Biochemist: The target is a DUF732 domain-containing protein, possibly just one domain of it: MRRALSAALITLALAGCSAPSQSEPQPTTTESKPAVPKVTEEQSADLLKRISPVAPKFTQEEIATNSRYVCAAILQGGSDKALVATVVKHFNRADDPIADTEAAGVVEAIRANGFCQENGAS

The starting binder is a nanobody: EVQLVESGGGVVQPGGSLRLSCAASGSISNVSRMAWYRQAPGKQRELVALISSSGKTYSADSVKGRFTISRVNAKDTVYLQMNSLRPEDTALYYCYMLSAEGGKLRFYWGQGTLVTVSS

Predicted starting complex, target first:
């Protein structure tokens, strides 16, 4: 039975090729603010090692992603209080609240990791 | 130097129980988290259970409902009650304490206590 295949030629399925698989505007081309450095796999494993003890329910990928948000605050020259608040915002869980002293330790762990450098000096 | 001292490991039959204890040999400033990790032969060390300074607890799915962590803050002591033990619980169990003070994280590890679940 050979008929159904021809119908698939509705090559017009192309009509769907503009489907809204929209990439949100990627800020990879030009942006007014310095780009937050990406975390390499080696750096990601190191962040996991340093941060997992205060954030045990976060995955390696989540820790790397959240560390980039903290890095943005570091590169913007945030005060110690602002940096702590940023860690709390991204690493806090209702079932595992992070204390301010622990959050300060996360900032130091991110600095010690070294991925967070201006101009990609890393 | 402050050291963590574990006790309570041993050999037990499947379905049995053990209680692990761990205490610091001296004072540790601002102990924010206490935990038990384990490492089975040929596997990576894994978190078994953790308890925060507020008393909130977390357990690995593999031990949920069977293991209970508790702490006594005044003595920097942590316990792991292990019930309904299975052969796959056989591992070296490490006590862990985290101090968070002055913007620094300090990690303390015990030497480990062996738990063997064997018929």
């Amino acid at each position: 039975m050979r008929r159904a295949l021809s119908a698939a030629l509705i090559t017009l399925a192309l009509a769907g090729c503009s489907a809204p698989s929209q990439s949100e505007p990627q800020p990879t081309t030009t942006e007014s603010k310095p780009a937050v450095p990406k975390v390499t796999e080696e750096q990601s494993a190191d962040l996991l090692k340093r941060i997992s003890p205060v954030a045990p329910k976060f995955t390696q990928e989540e820790i790397a992603t959240n560390s980039r948000y903290v890095c943005a605050a570091i590169l913007q020259g945030g005060s110690d209080k602002a940096l702590v608040a940023t860690v709390v915002k991204h690493f806090n869980r209702a079932d595992d609240p992070i204390a301010d002293t622990e959050a300060a330790g996360v900032v130091e762990a991110i600095r010690a990791n070294g991925f967070c450098q201006e101009n990609g000096a890393s | 130097e402050v050291q963590l001292v574990e006790s309570g490991g041993g050999v037990v039959q499947p379905g049995g129980s053990l209680r692990l204890s761990c205490a610091a040999s001296g004072s540790i400033s601002n102990v924010s988290r206490m935990a038990w990790y384990r490492q089975a032969p040929g596997k990576q060390r894994e978190l078994v259970a953790l308890i925060s300074s507020s008393g909130k607890t977390y357990s690995a799915d593999s031990v949920k409902g069977r293991f209970t962590i508790s702490r006594v803050n005044a003595k920097d002591t942590v316990y792991l009650q292990m019930n309904s033990l299975r052969p796959e619980d056989t591992a070296l169990y490490y006590c862990y304490m985290l101090s968070a003070e002055g913007g620094k994280l300090r990690f303390y590890w015990g030497q480990g206590t062996l738990v063997t679940v064997s018929s």

Which part of the target matters here?

Structural biologist: One helical stretch supplies Arg50, Pro53 and Val54, and another supplies Thr101, Glu102, Ala104, Gly105, Val106, Glu108 and Ala109. Loops add Pro56, Lys57 and Asp95 through Ile98. Both chains are numbered sequentially, with no antibody numbering scheme. All structures and binding effects here are computed rather than measured.

Biochemist: Each step is compared with the reference, the best design so far. What does the binder substitution Tyr96Phe, in CDR3, do?

Structural biologist: The starting design has no reliable placement on the target, so Tyr96 has no contacts to describe. The variant is a far better predicted binder and becomes the reference. Phe96 rests against the target's Pro53. Only a hydroxyl is removed, which suggests that this spot prefers a wholly nonpolar ring.

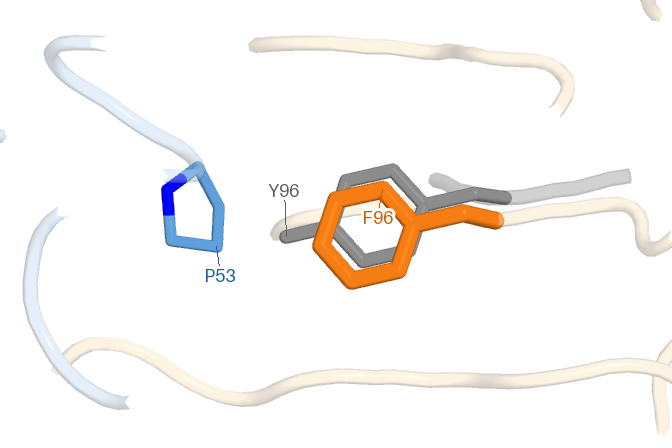
Tyr96Phe beside target Pro53, with the old side chain gray, the new one orange and the target blue. These views use one predicted model apiece and draw its polar contacts as dashes; the discussion ignores those that don't recur across predictions.

Biochemist: What about Leu105Thr, also in CDR3?

Structural biologist: Leu105 lies against the target's Val54 and Gly105. The variant scores far below the reference, so leucine stays. The nanobody no longer finds a convincing position. Threonine is probably too short and polar to cover that nonpolar surface.

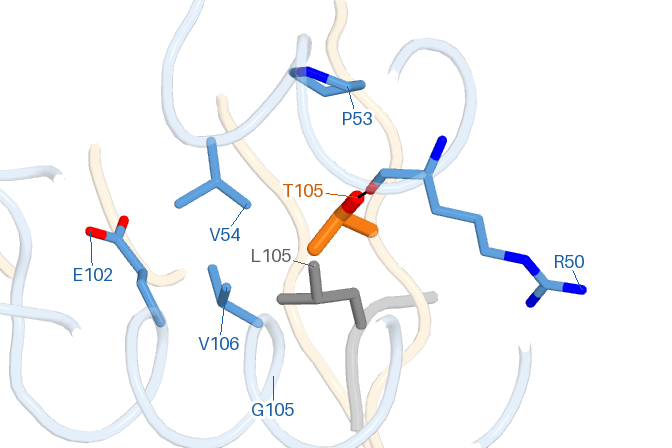
Leu105Thr with nearby target residues, including Val54, Gly105 and Val106.

Biochemist: And Ser53Arg, in CDR2?

Structural biologist: Ser53 has no consistent contact with the target. The modelled interface improves, and Arg53 is carried forward. It has no consistent partner either, but contacts shift elsewhere. Binder Leu50 and Tyr58 now meet target Pro53 and Pro56, respectively, while binder Leu47 leaves that Pro56. Binder Arg33 loses its hydrogen bond to the target's Pro97 backbone and its packing against Glu102. The benefit may be indirect; the contacts don't clearly explain it.

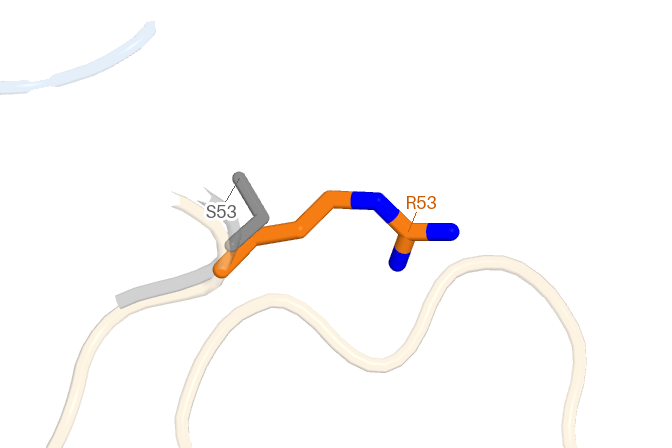
Ser53Arg, with no target residue near enough to draw.

Biochemist: How does Arg33Ala, in CDR1, fare?

Structural biologist: Arg33 forms salt bridges with the target's Asp96 and Glu102, lies against its Val54 and hydrogen-bonds to that valine's backbone. Alanine is predicted to be very harmful and is dropped. No dependable binding arrangement remains, plausibly because a methyl group offers neither the reach nor the charge to link those acids.

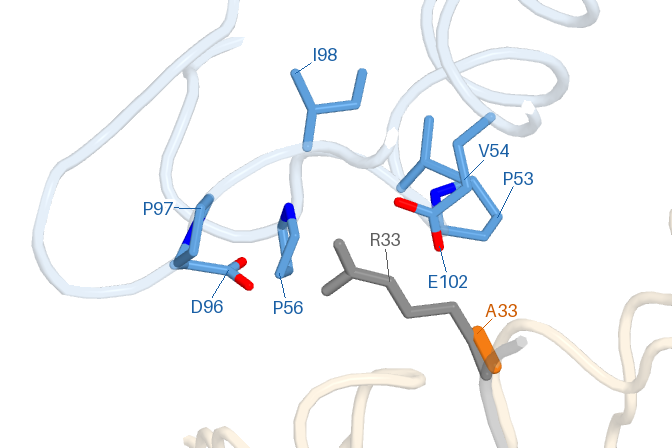
Arg33Ala laid onto the earlier design's pose, near target Val54, Asp96 and Glu102.

Biochemist: The next step is Ser32Asp + Ser54Val + Lys104Leu + Phe107Tyr. What happens?

Structural biologist: In CDR1, Ser32 touches and hydrogen-bonds to target Glu102, while Ser54 in CDR2 has no regular partner. In CDR3, Lys104 grazes target Gly105 and Glu108, and Phe107 sits against target Arg50 and Pro53. The combination comes out ahead in the prediction, and all four substitutions enter the reference.

Tyr107 stays against target Arg50 and adds a hydrogen bond to its backbone, though the Pro53 contact goes. Leu104 leans on target Glu108, and Val54 remains unpartnered. Asp32 touches target Glu102, bringing two negative charges close. Elsewhere, binder Arg33, Leu50 and Lys56 gain contacts with target Pro53, Pro56 and Asp95, respectively, and binder Leu105 leaves target Val54. The new bond and packing may outweigh the repulsion, but no single substitution can be credited.

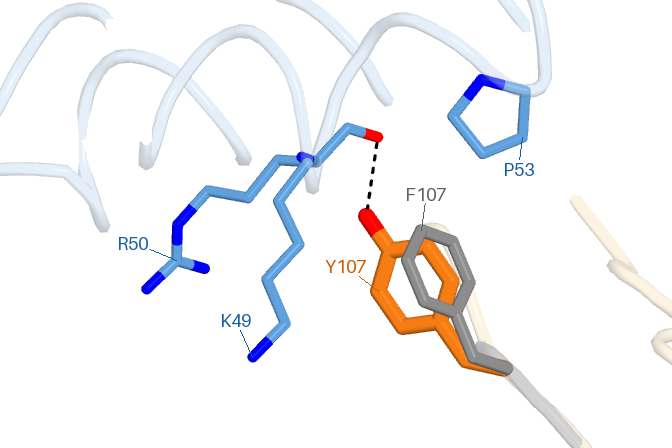
Phe107Tyr beside target Lys49, Arg50 and Pro53.

Biochemist: What comes of Arg33Phe + Phe96Arg + Ala100Thr + Gly103Leu?

Structural biologist: Arg33 now bridges the target's Asp96 and Glu102, touches its Pro53 and Val54, and bonds to its backbone at Val54 and Pro97. In CDR3, Phe96 meets target Pro53, Ala100 meets target Thr101 and Glu102, and Gly103 shares a backbone-to-backbone hydrogen bond with target Gly105. This is a far poorer predicted binder, and the reference stands. The variant cannot be placed with confidence. Removing a positive charge from the acids and putting one beside a proline both look costly, though the four effects cannot be separated.

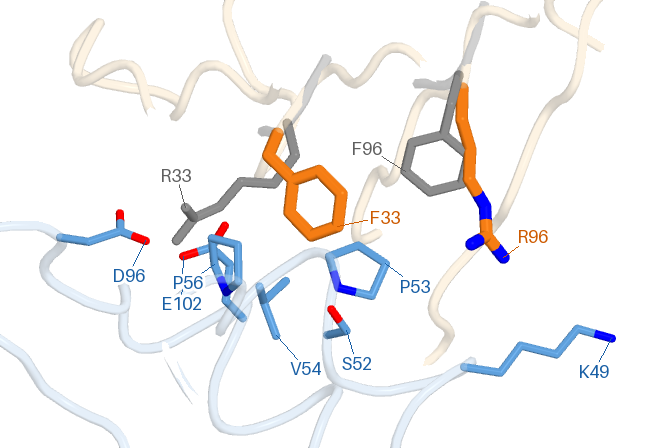
Arg33Phe + Phe96Arg laid onto the earlier design's pose, near target Pro53, Val54, Asp96 and Glu102.

Biochemist: And Asp32Glu + Arg33Lys + Leu98Val + Tyr107Gln?

Structural biologist: Asp32 adjoins target Glu102, and Arg33 holds the network just described. Leu98 in CDR3 covers target Pro53 and Val54, and Tyr107 engages target Arg50. The modelled interface deteriorates sharply, so none is kept.

Lys33 retains the salt bridges and the target Val54 contact, but lacks the backbone bonds and the Pro53 contact. Glu32 bonds to target Thr101 while remaining near Glu102. Val98 keeps leucine's partners, and Gln107 trades target Arg50 for a bond to the Lys49 backbone. Binder Leu50, Lys56 and Tyr58 also lose some packing, although binder Leu105 regains target Val54. Charge alone may be insufficient at position 33, but lysine's effect is not isolated.

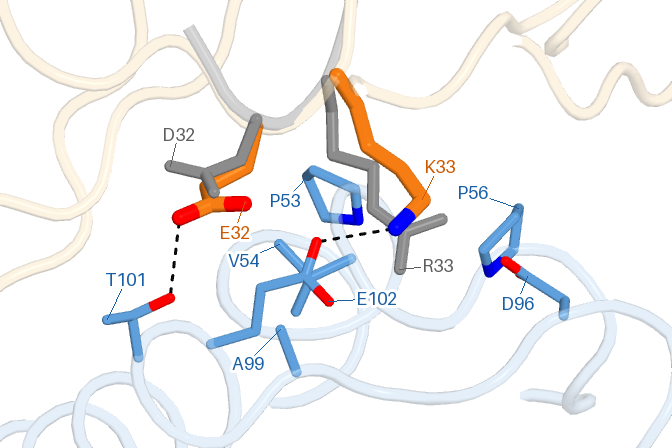
Arg33Lys + Asp32Glu near target Val54, Asp96, Thr101 and Glu102.

Biochemist: How about Asp32Trp + Tyr58Glu + Gly103Asp + Tyr107His?

Structural biologist: Tyr58, in CDR2, lies along target Pro56 and Lys57. Asp32, Gly103 and Tyr107 meet target Glu102, Gly105 and Arg50, respectively. The set comes out far behind in the prediction and is discarded. There is no trustworthy placement to inspect. New acids near an already acidic site could contribute, as could tryptophan's bulk or the loss of the tyrosines.

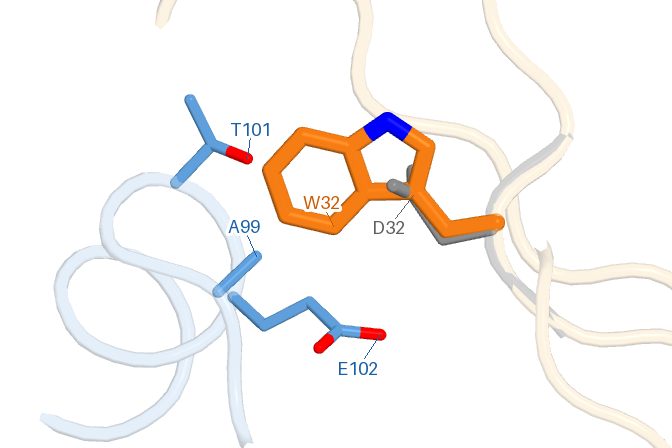
Asp32Trp laid onto the earlier design's pose, beside target Ala99, Thr101 and Glu102.

Biochemist: What does Phe96Tyr do in the present reference?

Structural biologist: Phe96 still rests on target Pro53. Tyrosine scores far below it, so phenylalanine stays. The nanobody's position becomes uncertain, as it was at the start. The same preference in two backgrounds suggests that the hydroxyl is either crowded or buried without a partner.

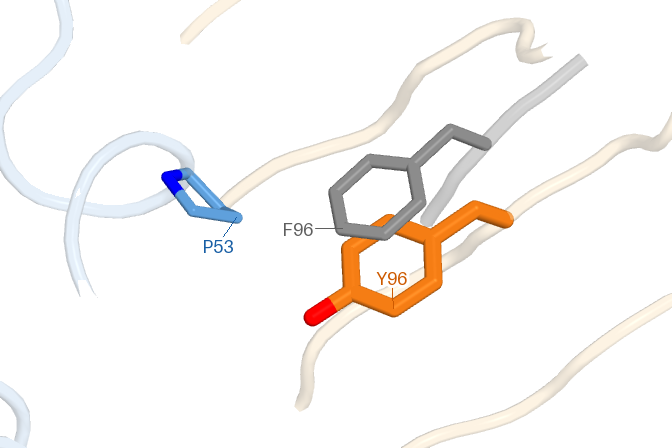
Phe96Tyr beside target Pro53.

Biochemist: And Gly103Val?

Structural biologist: Gly103 makes the backbone bond to target Gly105. Valine is predicted to be strongly harmful, and glycine is retained. Val103 reaches target Ala104 and Glu108, but the bond disappears, as does binder Lys56's contact with target Asp95. Having no side chain probably lets glycine bring the loop right up to the helix.

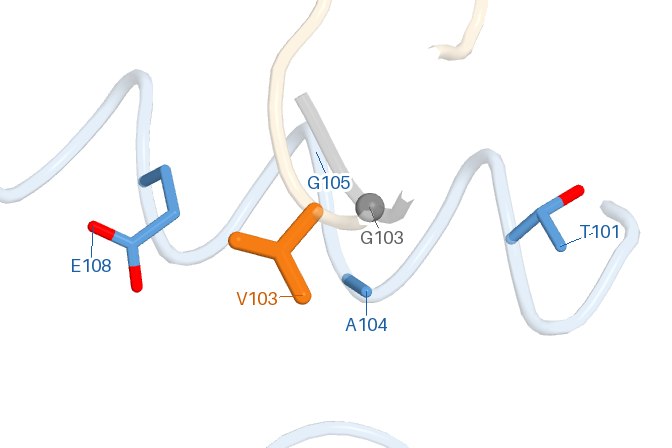
Gly103Val beside target Thr101, Ala104, Gly105 and Glu108.

Biochemist: What about Ala100Leu, in the same loop?

Structural biologist: Ala100 sits against target Thr101 and Glu102. The variant is a poorer predicted binder, leaving the reference unchanged. Leu100 touches the same residues, but target Val54 loses its backbone bond from binder Arg33 and its contact with binder Leu98. The larger side chain may nudge neighboring parts of the interface out of place.

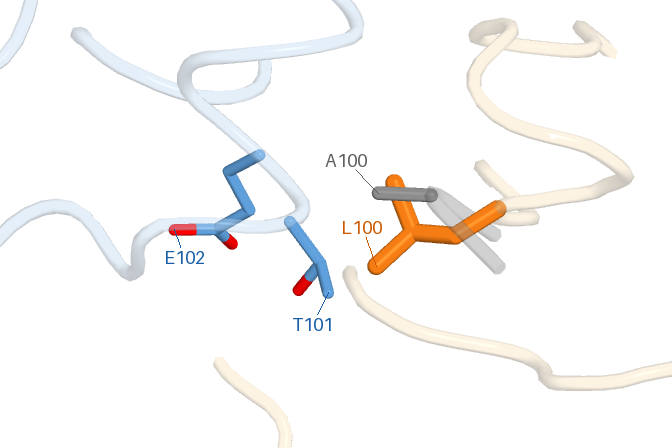
Ala100Leu beside target Thr101 and Glu102.

Biochemist: How does Asp32Gly + Lys56Arg + Leu98Ile + Leu104Gly compare?

Structural biologist: Lys56, in CDR2, lies against target Asp95 and Asp96. Asp32 meets target Glu102, Leu98 covers target Pro53 and Val54, and Leu104 meets target Glu108. In the prediction this step falls far behind, and it is not adopted.

Gly32 has no lasting contact, Arg56 moves to target Pro97, Ile98 keeps the same partners, and Gly104 only brushes target Gly105. Other contacts are reshuffled: target Pro53, for example, loses binder Arg33 and Leu50 but gains Tyr107. The glycines remove packing and may loosen the loops, perhaps outweighing any relief from charge repulsion, but the cause is unresolved.

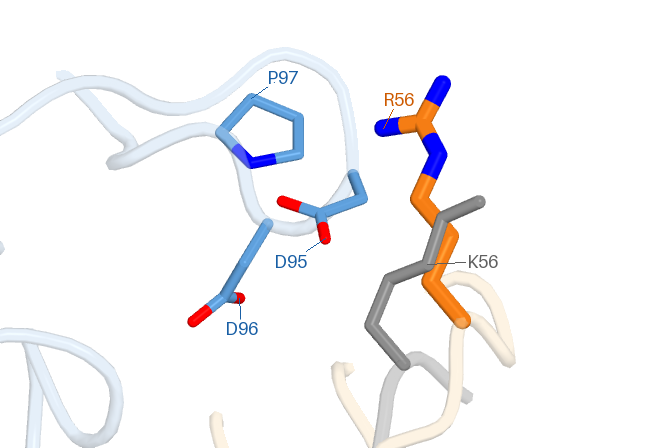
Lys56Arg beside target Asp95, Asp96 and Pro97.

Biochemist: What happens with Arg33Ser?

Structural biologist: Arg33 connects the target's Asp96 and Glu102 with its Pro53, Val54 and Pro97. With serine the modelled interface deteriorates greatly, so arginine stays. No well-defined complex emerges. Serine can hydrogen-bond, but it is uncharged and presumably too short to span those partners.

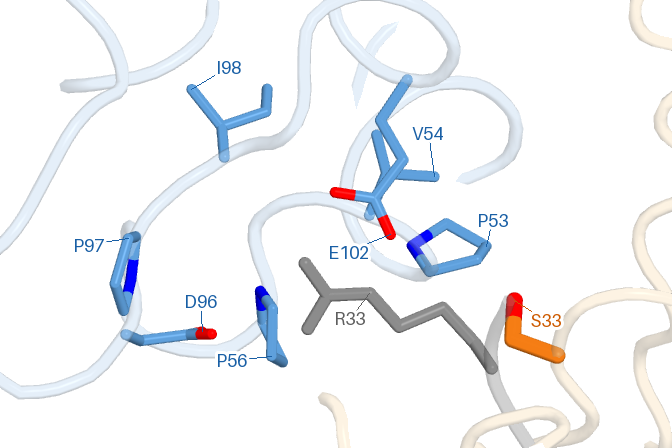
Arg33Ser near target Pro53, Val54, Asp96, Pro97 and Glu102.

Biochemist: And Arg33Phe by itself?

Structural biologist: It replaces the same arginine, with its salt bridges, backbone bonds and packing. The variant scores far below the reference and is set aside. The nanobody sits differently, with Phe33 touching only target Val54. Taken with alanine and serine, this suggests that bulk cannot replace arginine's charged, hydrogen-bonding tip.

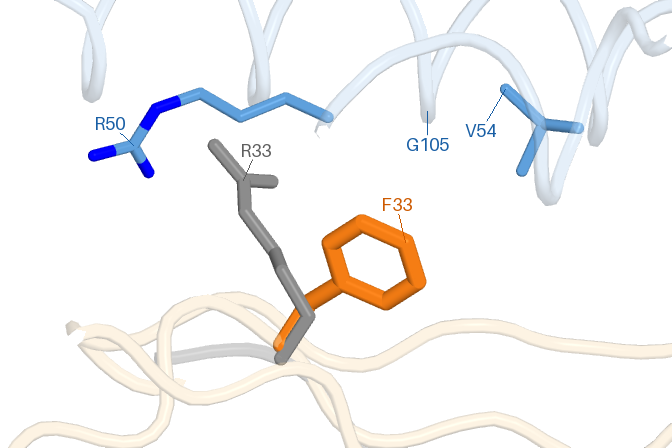
Arg33Phe with the old binder laid onto the new pose, near target Arg50, Val54 and Gly105.

Biochemist: What does Leu105Trp do?

Structural biologist: Leu105 rests on target Gly105. Tryptophan is predicted to be harmful, and leucine remains. Trp105 spreads over target Val54, Glu102, Gly105 and Val106 and bonds to the Glu102 backbone. However, binder Leu98 leaves target Pro53, and binder Gly103 and Tyr107 lose their hydrogen bonds to the target backbone. The large ring seems to gain its contacts at its neighbors' expense.

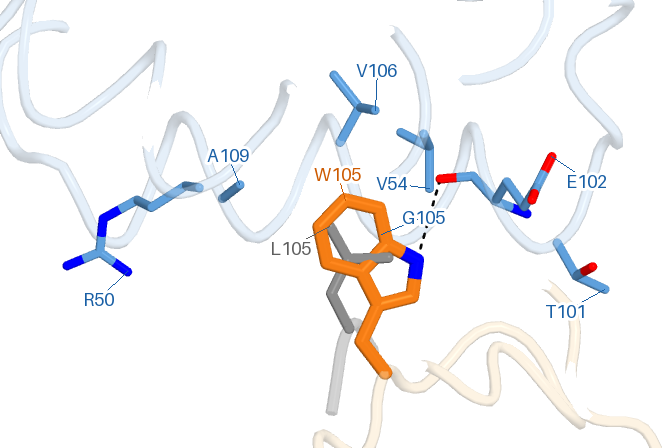
Leu105Trp near target Arg50, Val54, Glu102, Gly105 and Val106.

Biochemist: Which design is best overall?

Structural biologist: The one carrying Ser32Asp + Ser53Arg + Ser54Val + Tyr96Phe + Lys104Leu + Phe107Tyr. It is a far better predicted binder than the start, with a confidently modelled interface. Its sequence is: EVQLVESGGGVVQPGGSLRLSCAASGSISNVDRMAWYRQAPGKQRELVALISRVGKTYSADSVKGRFTISRVNAKDTVYLQMNSLRPEDTALYYCFMLSAEGGLLRYYWGQGTLVTVSS

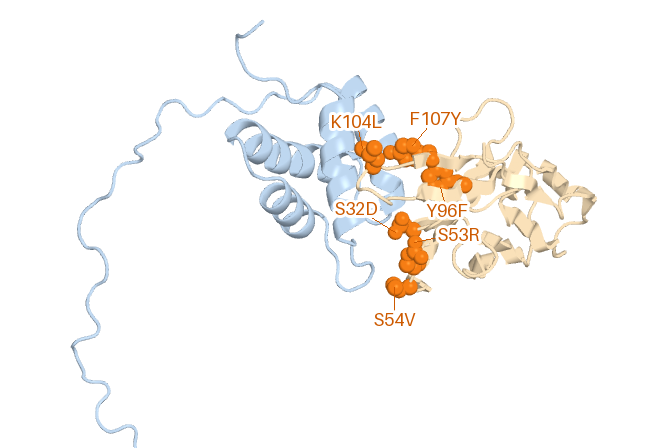
The whole final complex, with the target pale blue, the binder pale orange and side chains that differ from the start as orange spheres.

Biochemist: So what does this target want from a binder?

Structural biologist: The predictions most clearly favor arginine at binder position 33, joining target Asp96 and Glu102 to nearby backbone, and phenylalanine at 96, against target Pro53. They also favor a closely fitting CDR3: small alanine at 100, glycine at 103 for the backbone bond to target Gly105, and medium-sized, nonpolar leucine at 105.

Around these, binder Leu50, Tyr58 and Leu98 cover the target's Pro53 to Lys57 stretch, binder Lys56 meets the acidic loop, and binder Leu104 and Tyr107 engage target Glu108 and Arg50, respectively. None of those is tested alone. Binder Arg53 is favored despite lacking a steady contact.

The predictions argue against alanine, serine or phenylalanine at binder position 33, a hydroxyl on the ring at 96, added bulk at 100 or 103, and threonine or tryptophan at 105. They favor preserving the hydrogen bonds to the target's backbone over enlarging a side chain to touch more surface.